Shaping a minibinder against the chemotaxis protein CheW

This site on CheW from Planctomycetota poses a mixed chemical problem: an exposed strand edge offers backbone hydrogen bonds, while the surface around it interleaves hydrophobic and charged side chains. A binder has to cover the greasy patches without leaving buried polar groups unpartnered.

Target sequence: MSSAATAAKSATIELQFATFYVGELLLALPIDYVQEINRNLDLTEIPHAPEHVRGVINLRGDVATVIDLRRILGFSLAEVTPQSRNLIVRSGDESIGLWVDQIADIISITSDSIIPAPANISGADGRYFTGVYRNDSEIVVILDVQEVLDVE

Starting binder, 66 residues: MPEWIREEVEENRPEILSKPPRSIFFVAFEGGEAKVKVAPIEDEEDRKLAERMAEKIEEYLRRRRQ

The predicted pose of the binder on its target:
């Protein structure tokens, strides 16, 4: 028990993820990317923007694009609901808003329980995912934030 | 963000810069430290979400300093 348990503890770290729904898909991203959550009510459309760009939003003097993950992932469109939110993520000096259907909880996942993302998940290109976590009741798909930031 | 979108906003849509969103919470860097700030929120479900996320983010930031 002690030596095997000790080795498992040294190889395993607990990671924190913000989770959110896009359609039936439960997505996650590392919590340290999260900059802000706000409502979608002040989103401003930009003429001639790519289809995945829902619009722009003012973040206290900085402008961020808000993208529709359904368009990027190839899912069918959905209407805005009262549960829709902008999840603002930041890496370095880059920020982007993710239009999500509903913010879910923050969860902890041990690093050794994350498996590689398959080439395709529910029709979506696997390049946007870094891994998958599955428990008895759900599948959590870990978004590659940098790939999403690079779409623009 | 593509530079052409920033330029479009500044040149042709400056009103966007004057209407910030209603934040539920945001992470601010003050004095070289990250801090979570929760906006005054009337919606009970948004307030619960903001408090839950702030608690978890603050715990994560505290653990990274050790």
């Amino acid at each position: 028990m002690s030596s095997a348990a000790t080795a498992a503890k040294s190889a395993t770290i607990e990671l924190q993820f913000a989770t959110f729904y896009v359609g039936e898909l439960l997505l996650a991203l590392p919590i340290d990317y999260v900059q802000e959550i706000n409502r979608n009510l002040d989103l401003t459309e930009i003429p001639h923007a790519p289809e995945h760009v829902r619009g722009v939003i003012n973040l206290r003097g900085d402008v961020a694009t808000v993208i529709d993950l359904r368009r990027i992932l190839g899912f069918s469109l959905a209407e805005v609901t009262p549960q829709s939110r902008n999840l603002i993520v930041r890496s370095g000096d880059e920020s982007i808003g993710l239009w999500v259907d509903q913010i879910a909880d923050i969860i902890s996942i041990t690093s050794d329980s994350i498996i590689p993302a398959p080439a395709n998940i529910s029709g979506a290109d696997g390049r946007y995912f870094t891994g998958v976590y599955r428990n008895d009741s759900e599948i959590v798909v870990i978004l590659d934030v940098q790939e999403v930031l690079d779409v623009e | 963000m593509p530079e052409w979108i920033r330029e479009e906003v500044e040149e042709n849509r400056p009103e966007i810069l004057s209407k910030p969103p209603r934040s539920i919470f945001f992470v601010a860097f003050e004095g070289g430290e990250a801090k979570v700030k929760v906006a005054p929120i009337e919606d009970e479900e948004d307030r619960k979400l903001a408090e839950r996320m702030a608690e978890k983010i603050e715990e994560y930031l505290r653990r990274r300093r050790q």

The binder pairs its first strand with target Q35 and I37 and lays a helix on either side. All structures and effects on binding are a prediction model's presumably reasonable guesses, not measurements. Each mutant is made from, and compared with, the best design so far, called the incumbent.

F25→G removes a binder strand side chain that rests against target V34 and I37. Predicted affinity falls, and the mutant cannot be placed reliably. Glycine probably both uncovers the hydrophobic patch and loosens the strand.

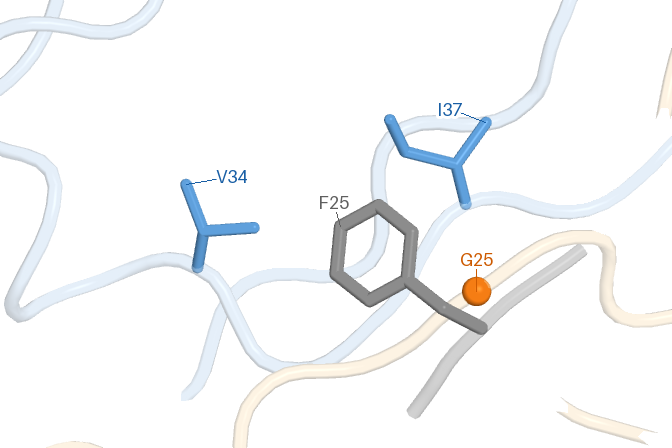
F25→G beside target V34 and I37, with the old side chain gray, the new residue orange and target residues blue. The close-ups each come from a single predicted structure, whose polar contacts are dashed; some don't hold up in repeat predictions, and the text doesn't count them.

In the first helix, I16→E replaces a side chain that touches target T44 and V56. The mutant is predicted to bind more weakly. Its pose is uncertain, but burying a carboxylate against valine would plausibly be costly.

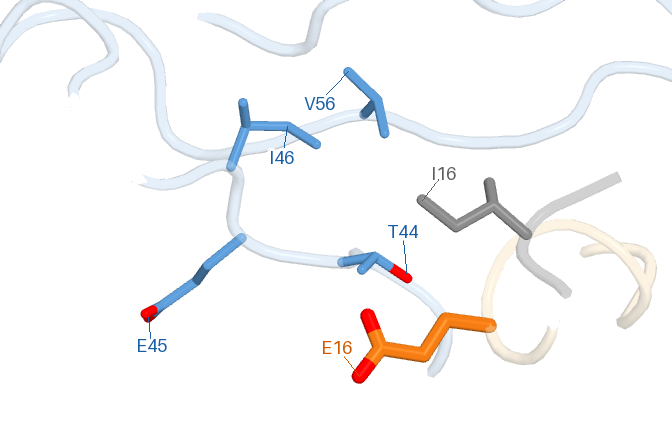
I16→E laid onto the earlier pose, near target T44, I46 and V56.

P21→R changes a loop proline that only grazes the target, around E36, D42 and N58. Predicted affinity stays about level, so the starting design remains the incumbent. Arginine reaches target N58 and R60, but the like charge of R60 may offset the added contact.

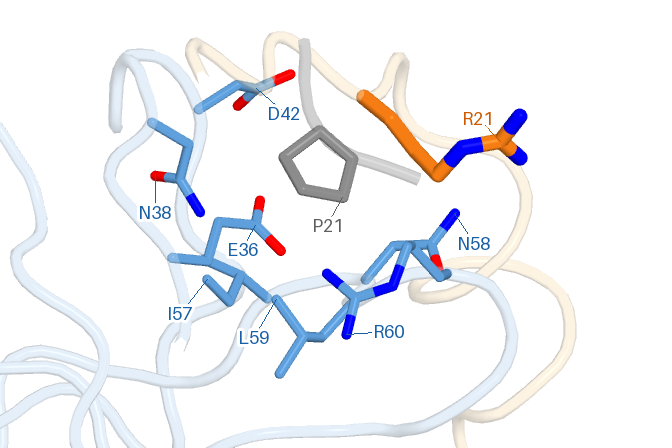
P21→R among target E36, D42, N58 and R60.

F26→Y adds a hydroxyl to a strand ring lying against target E36 and R60. Predicted affinity rises sharply, and Y26 is carried forward. The ring keeps both partners, while binder E8, I16 and L17 gain contacts along the first helix. A more polar ring may suit these charged neighbors, although no new hydrogen bond from it appears to explain the gain.

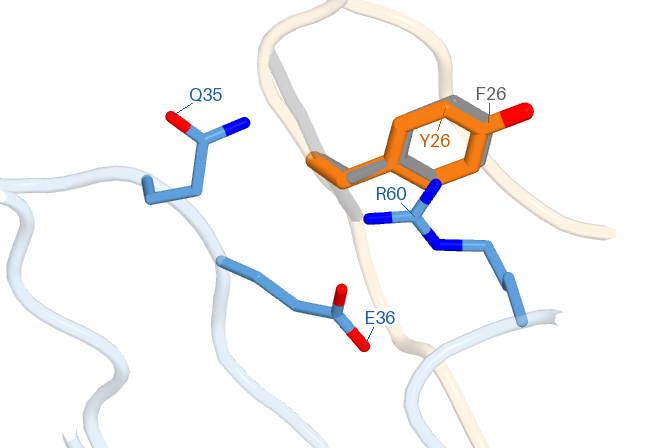
F26→Y beside target Q35, E36 and R60.

Next door, V27→A trims a residue that meets target Q35 through both packing and backbone hydrogen bonds. This mutant is predicted to bind far more weakly, with no dependable pose. Valine's branched side chain favors an extended backbone, so alanine may weaken the strand pairing as well as the packing.

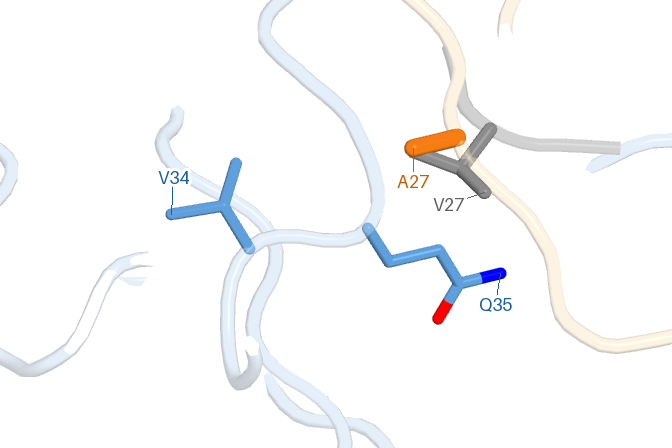
V27→A beside target V34 and Q35.

M1→T alters the binder's first residue, which in the incumbent touches target V63 and hydrogen-bonds through its backbone to E94. The result is a fall in predicted affinity. Threonine bonds to the backbone of target V63, T65 and S95, but binder I16 and L17 lose packing, which may outweigh the new bonds.

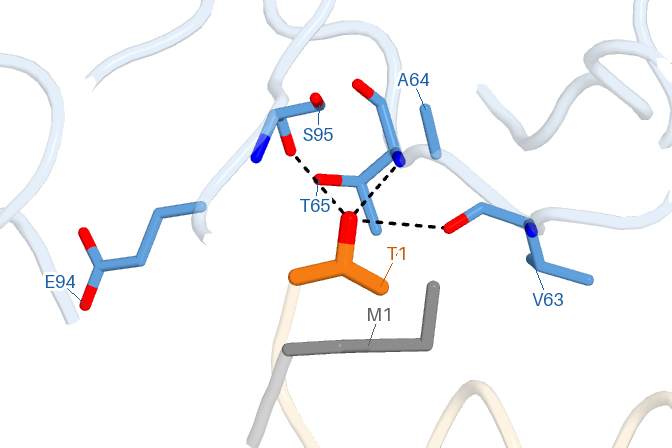
M1→T near target V63, T65, E94 and S95.

I24→A shortens a strand residue that pairs with the backbone of target I37 and nestles against I37, N38 and R39. Predicted affinity falls steeply. No trustworthy pose emerges, but a lone methyl group probably leaves this space underfilled.

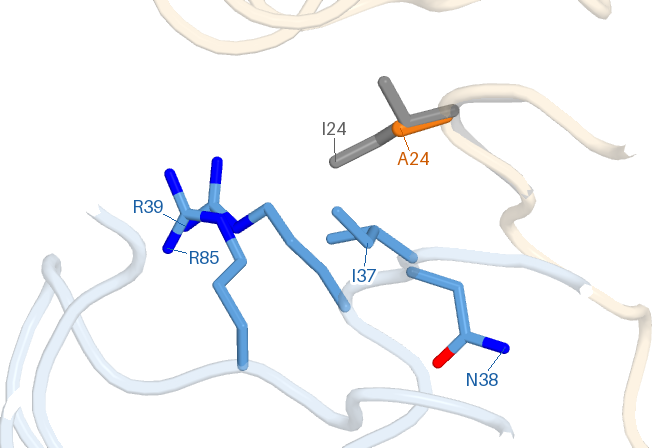
I24→A among target I37, N38, R39 and R85.

In the second helix, R64→D reverses a charge that forms a salt bridge with target D32. The binder is now predicted to bind more weakly. Aspartate finds no lasting contact, consistent with attraction giving way to repulsion between two acids.

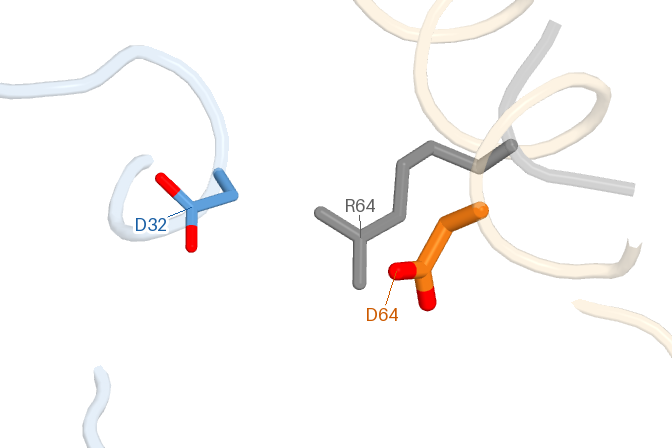
R64→D and target D32.

I24→R puts a long, charged side chain where isoleucine meets target I37, N38 and R39. A large fall in predicted affinity follows, and the pose is unresolved. Bulk alone seems insufficient here, and the nearby target R39 and R85 probably repel another arginine.

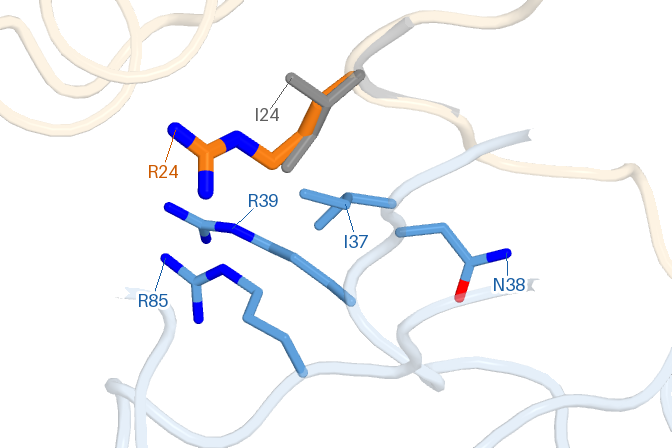
I24→R among target I37, N38, R39 and R85.

R22→N removes a positive charge close to target R39, at a loop position that contacts and hydrogen-bonds to both R39 and N40. Predicted affinity is essentially unchanged, and the incumbent keeps R22. Asparagine retains the backbone bond to target R39 and adds a bond to D42, but binder K19 loses its salt bridge to that same aspartate. The gains and losses may cancel.

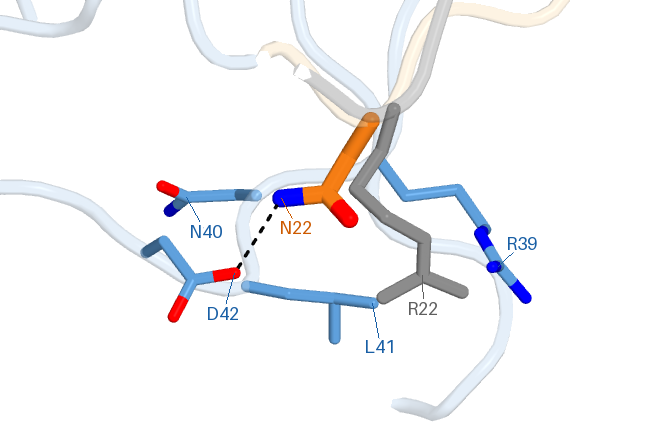
R22→N beside target R39, N40, L41 and D42.

V27→Q swaps the valine paired with target Q35 for a longer, polar residue. The mutant is predicted to bind much more weakly. The backbone bonds survive and glutamine adds one to target V34, yet binder E8, I16 and L17 lose contacts. Together with the alanine result, this suggests that valine's branched shape matters more than an extra hydrogen bond.

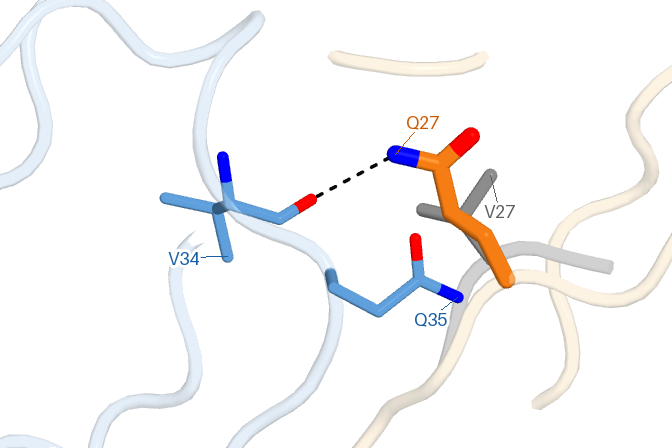
V27→Q beside target V34 and Q35.

R22→E reverses the charge on the residue lying along target R39 and N40. Predicted affinity falls. Glutamate keeps the backbone bonds but forms no salt bridge with target R39, and binder I16 and L17 lose packing. As with asparagine, relieving an apparent charge clash brings no net benefit, perhaps because neighboring contacts shift.

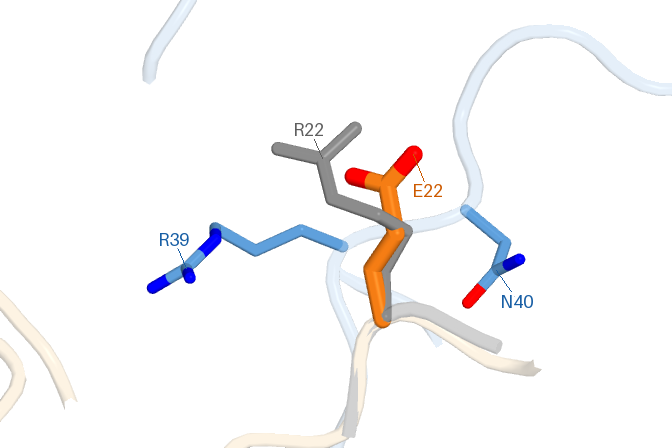
R22→E beside target R39 and N40.

L17→S replaces a first-helix leucine that leans on target N58 and G61. This design is predicted to bind more weakly. Serine preserves the backbone bond to target N58 but loses the packing, which suggests that the leucine side chain makes its own contribution.

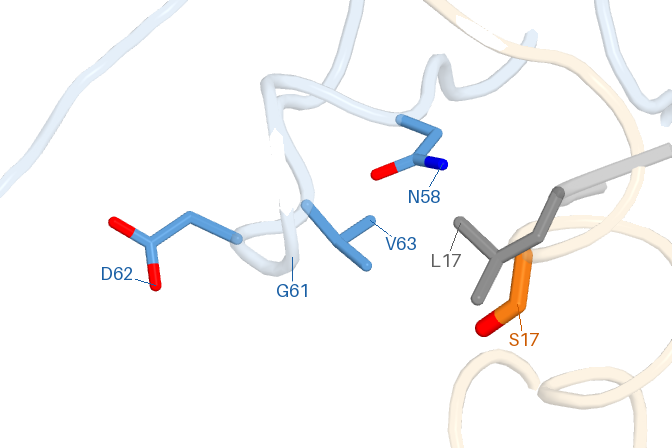
L17→S near target N58, G61 and V63.

I24→L moves a branch in the side chain that sits against target I37, N38 and R39. The mutant is predicted to bind far more tightly and becomes the incumbent, carrying L24 alongside Y26. Leucine has the same partners, and binder S23 regains a hydrogen bond to target R60. That bond also appears in mutants with lower predicted affinity, so the contacts leave the gain unexplained. Given alanine and arginine, a better hydrophobic fit is a reasonable guess.

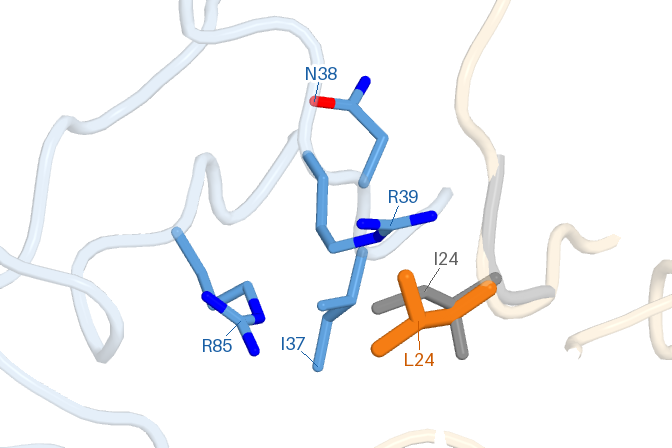
I24→L among target I37, N38, R39 and R85.

M1→R changes a residue whose only steady contact is now a backbone hydrogen bond to target E94. Here predicted affinity falls. Arginine forms a salt bridge with target E94, touches I96 and bonds to the backbone of L149, while binder W4, E8 and R13 lose contacts. Like threonine, it may anchor the terminus at the first helix's expense.

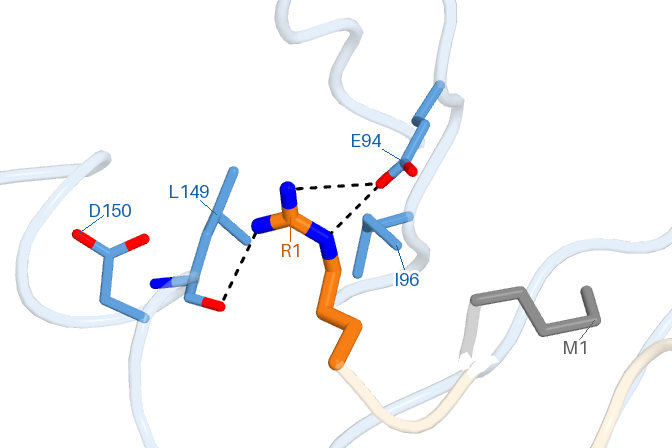
M1→R near target E94, I96 and L149, with the old binder laid onto the new pose.

P2→F puts an aromatic ring in place of a proline with no persistent target contact. The design is predicted to bind far more weakly. Phenylalanine reaches target V53 and T65, but binder W4, R13 and I16 give up contacts. The ring may displace the first helix, or proline may help that helix start.

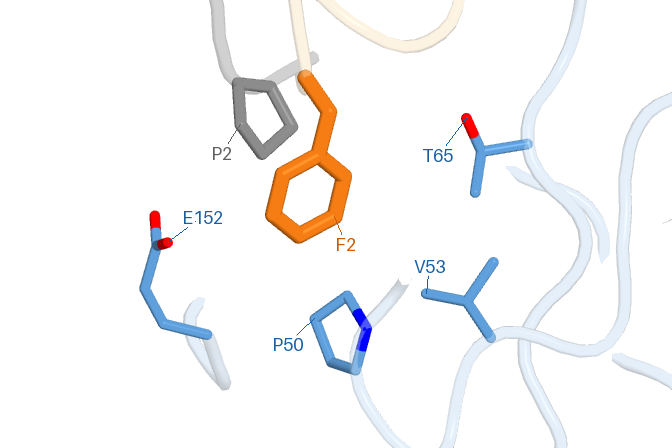
P2→F near target P50, V53, T65 and E152.

The best design overall is I24→L/F26→Y, which has a confidently modelled interface and is predicted to bind far more tightly than the start.

Final sequence: MPEWIREEVEENRPEILSKPPRSLFYVAFEGGEAKVKVAPIEDEEDRKLAERMAEKIEEYLRRRRQ

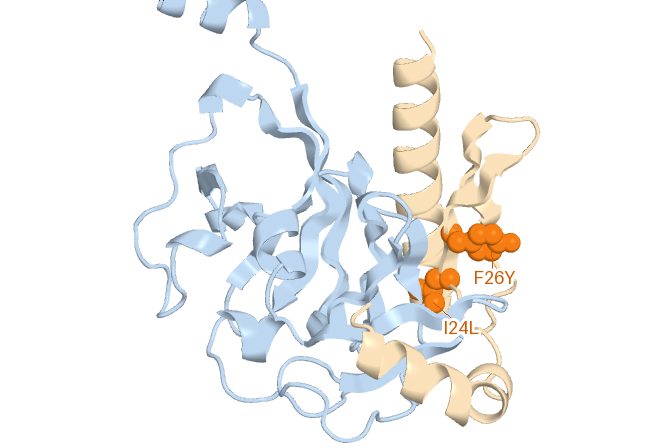
The final complex, with the target pale blue, the binder pale orange and the side chains from I24→L/F26→Y as orange spheres.

The predictions favor a binder built around a well-fitted strand at positions 24 to 27. They prefer leucine at 24 against target I37 to R39, phenylalanine at 25 over target V34 and I37, tyrosine at 26 beside target E36 and R60, and valine at 27 against target Q35. On the flanks, they favor hydrophobic binder residues at 16 and 17, near target V56 and N58, and a positive charge at 64 facing target D32.

They disfavor shrinking the strand's side chains, putting charge at binder positions 16 or 24, and placing an acid at 22 or 64. New contacts at positions 1 and 2 are best avoided when the first helix loses its own in exchange. On this surface, the predicted gains come from small changes in shape and polarity at positions that already touch the target.